Designing a minibinder for an L,D-transpeptidase domain

How can a small helical protein hold a surface that mixes oily rings with charges of both signs? It must cover the nonpolar patches while offering partners to polar groups that would otherwise face water. That is the problem posed by this site on an L,D-TPase catalytic domain-containing protein.

Target sequence: MHTAISAKFINITAAALMGSALLFGANAAHAANSIVARVSLSQQVMEVSVDGRPTFAWKVSTGDRAHVTPTGSFKPTRMHEMWYSKKYDNAPMPHSVFFSGGYAVHATYAIKRLGQPASHGCVRLHPDNAADFYQLVETFGAANTSIVIVK

Starting binder, 93 residues: MEISEETEKKIREFFEKNIKPYLKENYGKEVSFEEFLEVAKSNPDFADYVLDVIEKFEGNLPEKIKEQRLEILMAYIEPELKKKFGKKKYLFF

Computed backbone of the complex, before any changes:
Amino acid sequence: MHTAISAKFINITAAALMGSALLFGANAAHAANSIVARVSLSQQVMEVSVDGRPTFAWKVSTGDRAHVTPTGSFKPTRMHEMWYSKKYDNAPMPHSVFFSGGYAVHATYAIKRLGQPASHGCVRLHPDNAADFYQLVETFGAANTSIVIVK
Amino acid sequence: MEISEETEKKIREFFEKNIKPYLKENYGKEVSFEEFLEVAKSNPDFADYVLDVIEKFEGNLPEKIKEQRLEILMAYIEPELKKKFGKKKYLFF
């Protein structure tokens, strides 16, 4: 069983209820427990749908011209409330959701740079938004989350 | 980077009220406002984030959210303090 929350209802309060659905061979209830985070490299926006309903639209910073963020469809591979990047001088990566090798969705303090490519390939979010995304993935599960990165 | 006297006052008040006690209570460390301010002056992105946190801290926030924001600030400032003032003085971990 699953509860779908409309985009209009969620975009203001961010109040999430757990929920789900029954299985009868129709449009299966499994699809009702899903998160799709769609990242547009050209627009520098992440759009998050919960159970097929648009819920958030957040500015991001993805990889710069020298470190282009990979496009494709990914699932979370590991998550850390705090991660320190060995490659980048132990730089903190709060609320990291890794999706392909060393690429992750995580918080950045460079909030004025959001909306333009500025990373070494990771998808950067405002810290409040990174925490919200982390909580969604934690609640729904990695297997029910898709991170889709497009041009 | 330039920080106006008014902005510096806002940052000092927030630091003394929230950051300094958090550092002492959770890490057993003391960081002076002057050291904190030097990090902010040398890192405009960090300074902008500190101001965003201050502005949003005025609301009636749940304590868990306040702690999360302070913890994130601390994770960001610790490497910068090590770079600027030396690792031995600011080993948090």

The binder faces the target mainly with its third and fourth helices. Every structure and outcome here is a computed prediction, untested by experiment. Each variant is made from the running best and compared with it.

1. Are aspartate in place of Glu80 and histidine in place of Lys83 together a gain, a loss or a wash? A large predicted loss. The original helix 4 residues only graze target Tyr109 and Asp89, respectively, yet the variant has no reliable placement on the target. Such light contacts do not explain the drop, and neither mutation can be singled out.

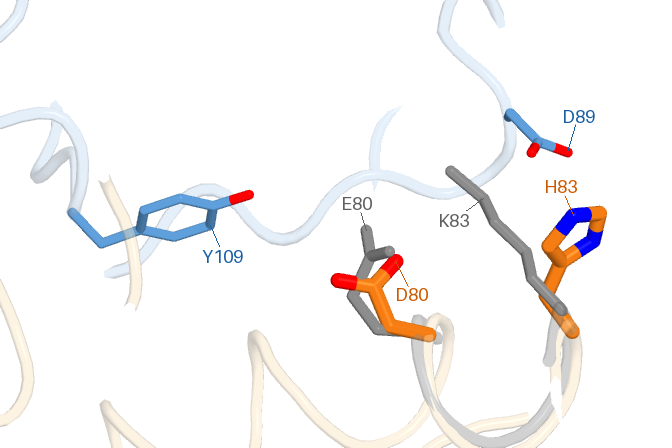
Aspartate at 80 and histidine at 83 near target Asp89 and Tyr109, with old side chains gray, new ones orange and target residues blue. These views use one predicted model apiece and draw its polar contacts as dashes; a bond that most other predictions lack is treated as absent in the text.

2. What does lysine in place of Glu71 do to target engagement? Probably little, by prediction. Neither side chain at this helix 4 position keeps contact with the target, which may be why reversing the charge is tolerated. The starting design remains the running best.

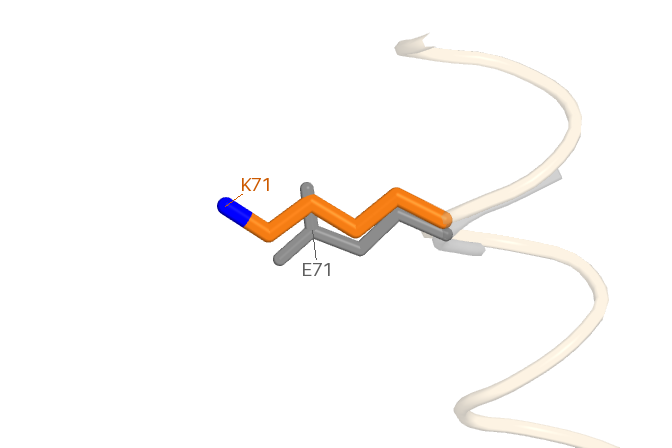
Lysine in place of Glu71, with no target residue close enough to draw.

3. Is glutamine in place of Asp45 harmful or helpful? Very harmful, the prediction suggests. On helix 3, Asp45 rests against target Tyr109, Ala110 and Arg113, forming a salt bridge with the arginine. Glutamine is longer and neutral, so losing that snug charge pairing may be why the binder finds no dependable pose.

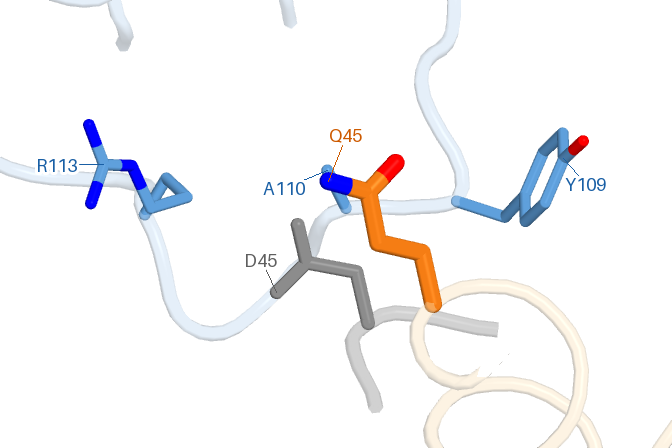
Glutamine in place of Asp45, beside target Tyr109, Ala110 and Arg113.

4. With phenylalanine in place of Gln68, would the complex be more or less stable? Far less stable, as modelled. Gln68 on helix 4 leans on target His95, whereas the variant's position is uncertain. A rigid, nonpolar ring may suit this spot less than a flexible chain with a polar tip.

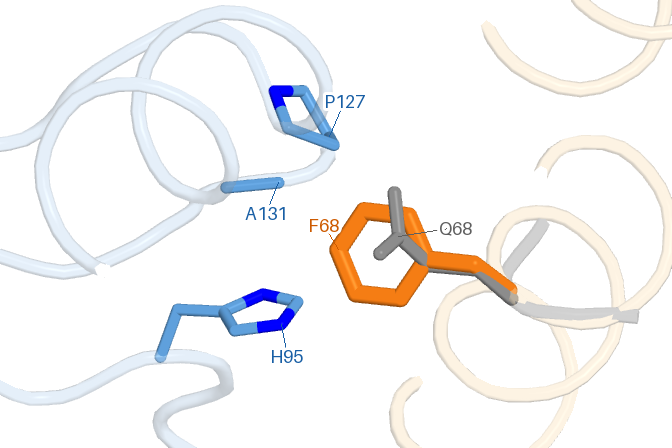
Phenylalanine in place of Gln68, near target His95, Pro127 and Ala131.

5. Is leucine in place of Lys83 a gain, a loss or a wash? A predicted loss. The faint contact with target Asp89 disappears, and binder Asp45 stops packing against target Arg113. Lysine's positive charge may help near Asp89, though the evidence is thin.

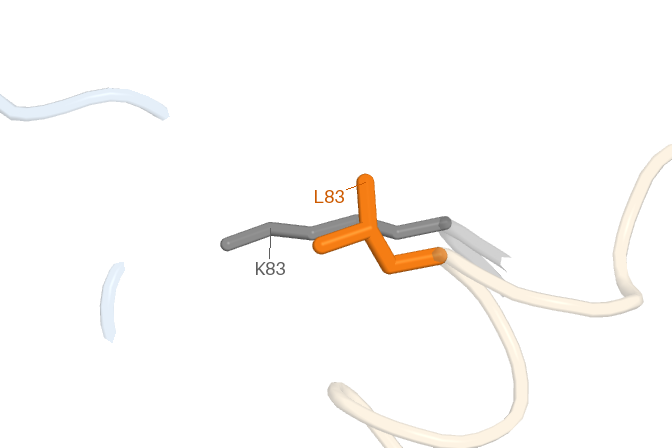
Leucine in place of Lys83, with no target residue within drawing range.

6. How would tyrosine in place of Asp45, with isoleucine in place of Ala75, affect engagement? It is predicted to be much weaker, with no trustworthy pose. Tyrosine removes the charge facing target Arg113, while isoleucine adds bulk where Ala75 on helix 4 meets target Met82. The change at 45 could suffice, given the glutamine result, so isoleucine's effect is unknown.

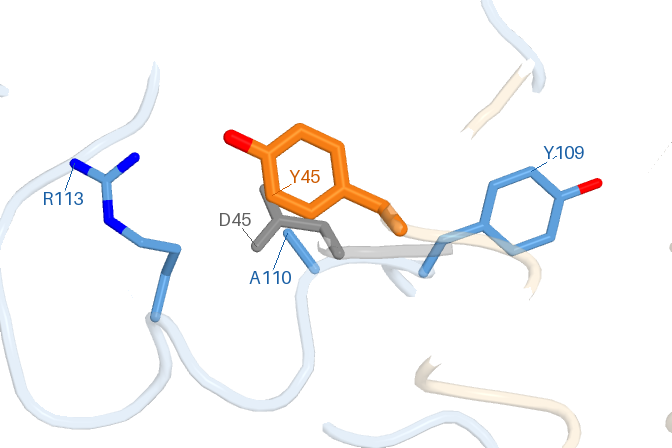
Tyrosine in place of Asp45, beside target Tyr109, Ala110 and Arg113.

7. Does lysine in place of Arg69 help or harm? It helps, according to the prediction. Both side chains form a salt bridge from helix 4 to target Asp128, so the contacts do not reveal why lysine is preferred. This variant becomes the running best.

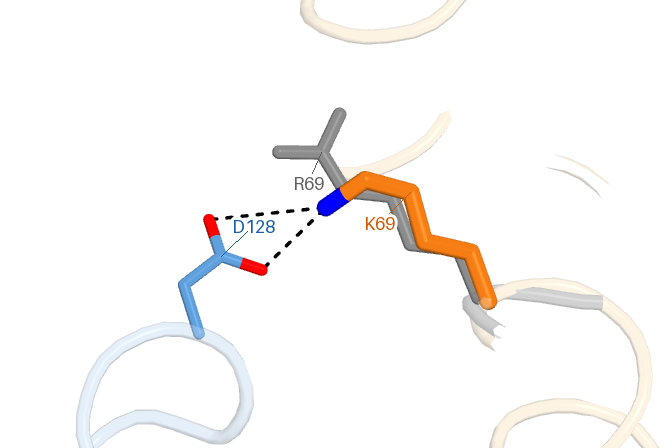
Lysine in place of Arg69, next to target Asp128.

8. Would serine in place of Asp45, with glutamate in place of Gln68, make the complex more or less stable? Much less stable, in the prediction, and its arrangement is unclear. Serine cannot replace the salt bridge to target Arg113, and glutamate brings negative charge beside target His95, not far from Asp128. Either could be responsible.

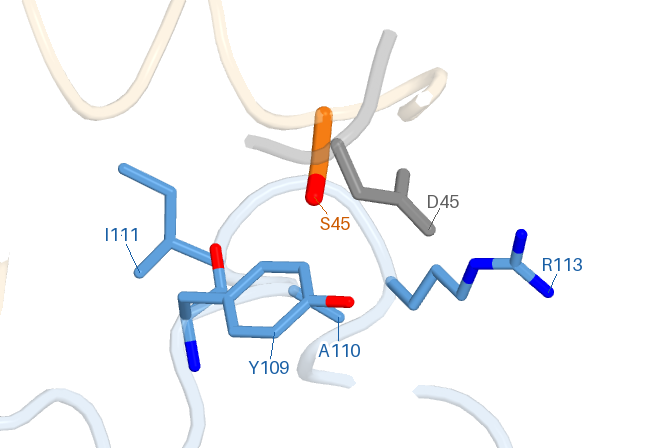
Serine in place of Asp45, near target Tyr109, Ala110, Ile111 and Arg113.

9. Gain, loss or wash for glutamate in place of both Ala75 and Tyr76? A heavy computed loss, leaving no convincing pose. Ala75 touches target Met82, while Tyr76 on helix 4 packs against target Pro92, Pro94, Thr108 and Tyr109 and hydrogen-bonds to the backbone of Ala107. Burying two charges against this largely nonpolar patch is probably costly, though their effects cannot be separated.

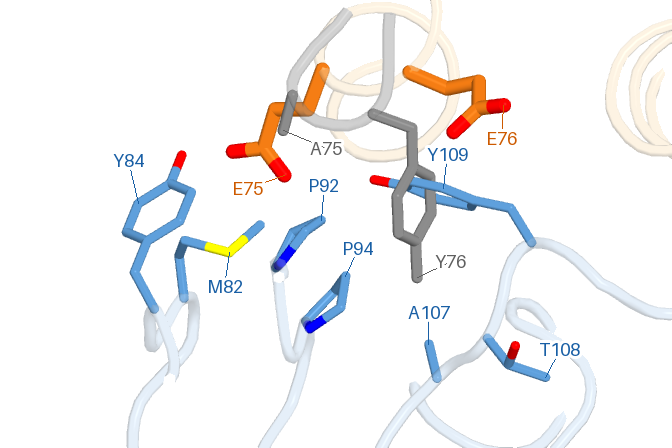
Glutamates at 75 and 76, near target Met82, Pro92, Pro94 and Tyr109.

10. What follows for engagement from threonine in place of Tyr49? Far weaker engagement is expected. Tyr49 on helix 3 lies against target Tyr109 and Pro127. Small, polar threonine probably cannot cover those rings, and the variant has no settled position.

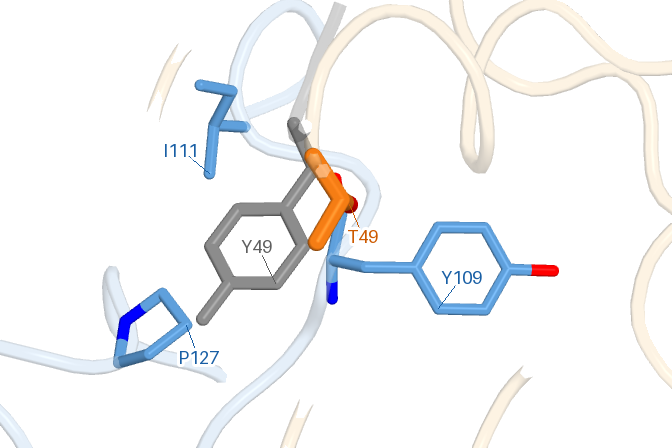
Threonine in place of Tyr49, near target Tyr109, Ile111 and Pro127.

11. Is leucine in place of Ala40 harmful or helpful? Helpful, as computed, and it joins the running best. Neither residue on helix 2 steadily touches the target, so the effect seems indirect, perhaps through the binder's own packing. Binder Ile72 gains contact with target Pro127, and Glu80 a hydrogen bond to target Tyr109. Meanwhile binder Asp48 loses its salt bridge to target Lys112, and Asp45 and Tyr76 stop packing on target Arg113 and Thr108, respectively.

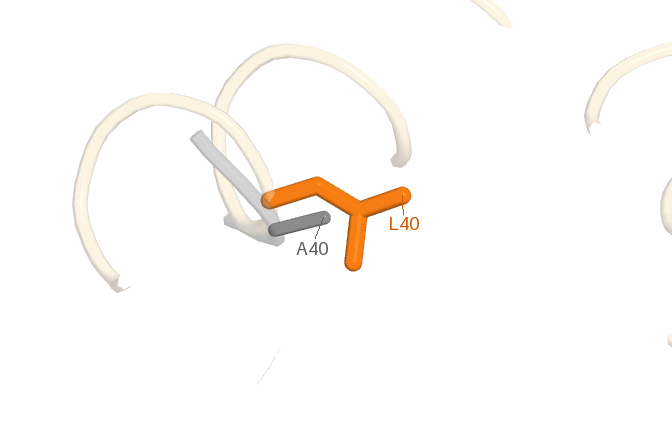
Leucine in place of Ala40, with no target residue near enough to show.

12. With phenylalanine in place of Pro79, is the complex more or less stable? More stable, the model suggests, so this mutation is kept. Pro79 on helix 4 touches target Met82 and Tyr84, with a backbone hydrogen bond to the latter. The pose shifts, and phenylalanine lies along target Asp89, Asn90, Ala91 and Pro92, plausibly covering more surface. Binder Ile72 moves from target Pro127 to Pro94, while Asp45 and Gln68 regain packing on target Arg113 and His95, respectively.

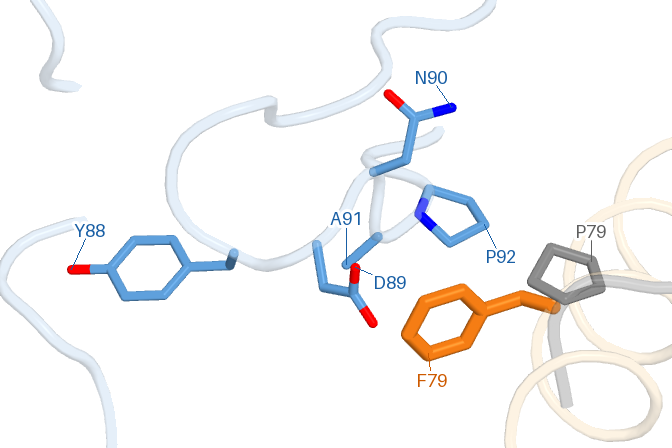
Phenylalanine in place of Pro79, beside target residues Tyr88 through Pro92.

13. Is isoleucine in place of Tyr49 a gain, a loss or a wash? A predicted loss. Isoleucine still touches target Tyr109 and Pro127 and adds Ile111, and binder Lys56 gains a hydrogen bond to target His126. However, Gln68 leaves target His95, and Tyr76 loses its hydrogen bond to target Ala107. Together with the threonine result, this suggests that a broad ring seats the binder better than a shorter, branched chain.

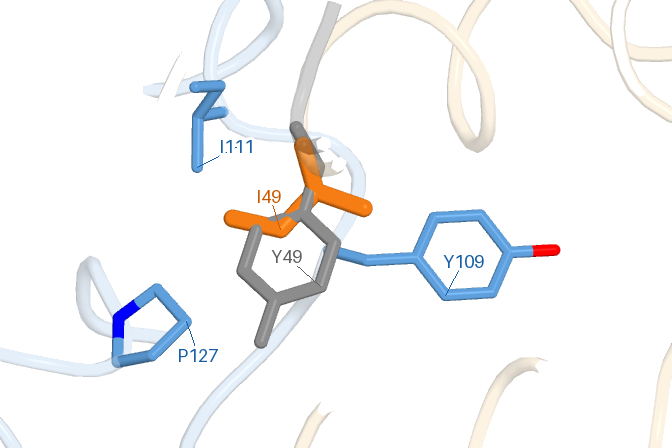
Isoleucine in place of Tyr49, among target Tyr109, Ile111 and Pro127.

14. What would arginine in place of Gln68, with leucine in place of Ile77, mean for engagement? It is predicted to strengthen, and both enter the running best. Arginine keeps the contact with target His95, reaches Ala131 and forms a salt bridge with Asp128, while binder Tyr76 regains target Thr108. Position 77 on helix 4 makes no lasting target contact with either residue. The new charge pair is an appealing explanation, but neither mutation is tested alone.

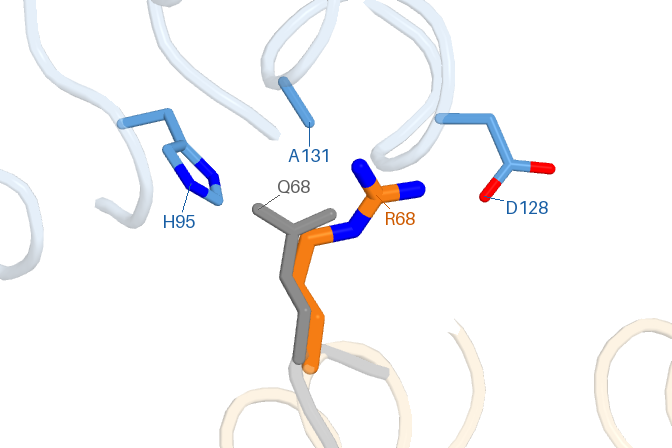
Arginine in place of Gln68, with target His95, Asp128 and Ala131.

15. Do isoleucine in place of Asp52 and proline in place of Tyr76 help or harm? The prediction shows severe harm and no credible pose. Asp52 on helix 3 packs on target Ile111 and hydrogen-bonds to His126, though it sits near the like-charged Asp128. Isoleucine cannot make that bond, while proline removes Tyr76's extensive contacts and may distort helix 4. The blame cannot be divided.

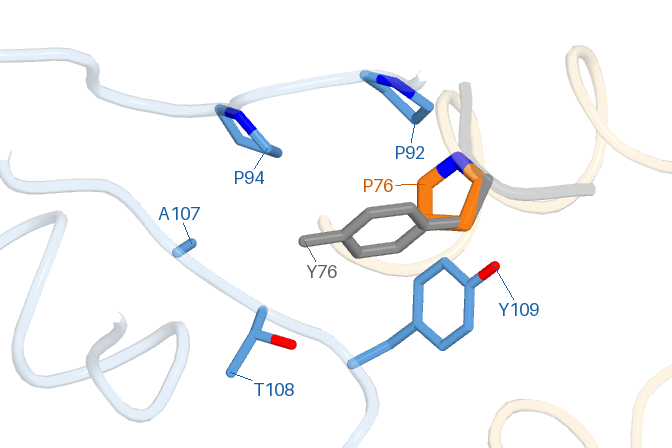
Proline in place of Tyr76, near target Pro92, Pro94, Ala107, Thr108 and Tyr109.

16. Would aspartate in place of Lys56 leave the complex more or less stable? About equally stable, as modelled. A salt bridge from helix 3 to target Asp128 gives way to neighbouring like charges, perhaps tolerated because binder Arg68 and Lys69 also pair with Asp128. The running best keeps Lys56.

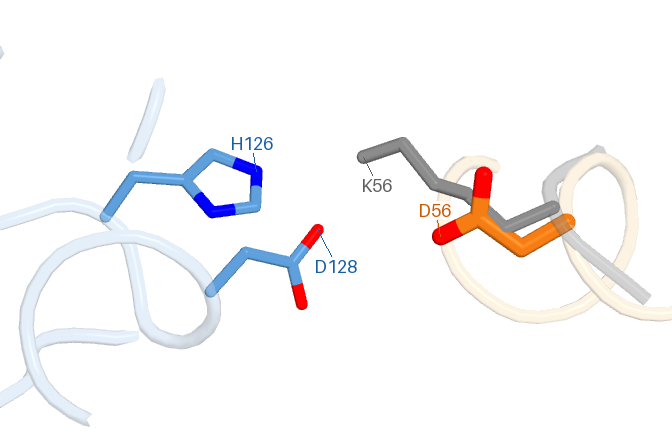
Aspartate in place of Lys56, near target His126 and Asp128.

The best design overall comes from variant 14 and carries Leu40, Arg68, Lys69, Leu77 and Phe79. It is predicted to be far better than the start, with a confidently modelled interface.

Final sequence: MEISEETEKKIREFFEKNIKPYLKENYGKEVSFEEFLEVLKSNPDFADYVLDVIEKFEGNLPEKIKERKLEILMAYLEFELKKKFGKKKYLFF

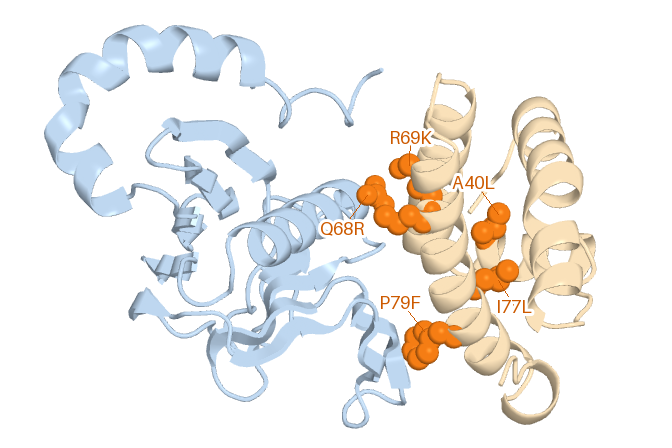
The final complex, with the target pale blue, the binder pale orange and the mutated side chains as orange spheres.

So what does this target want? The predictions favor aromatic side chains on its nonpolar patches: binder Tyr49 against target Tyr109 and Pro127, Phe79 along target Asn90 to Pro92, and probably Tyr76 against target Pro92, Pro94 and Tyr109, though 76 is only changed in pairs. They also favor complementary charges, with binder Asp45 facing target Arg113, and Lys69 and probably Arg68 facing target Asp128. Away from the interface, they prefer leucine to alanine at binder position 40, while positions 56 and 71 tolerate charge reversal. They argue against neutralizing Asp45, shrinking Tyr49, placing phenylalanine at 68 or leucine at 83, and putting acids at 75 and 76 together.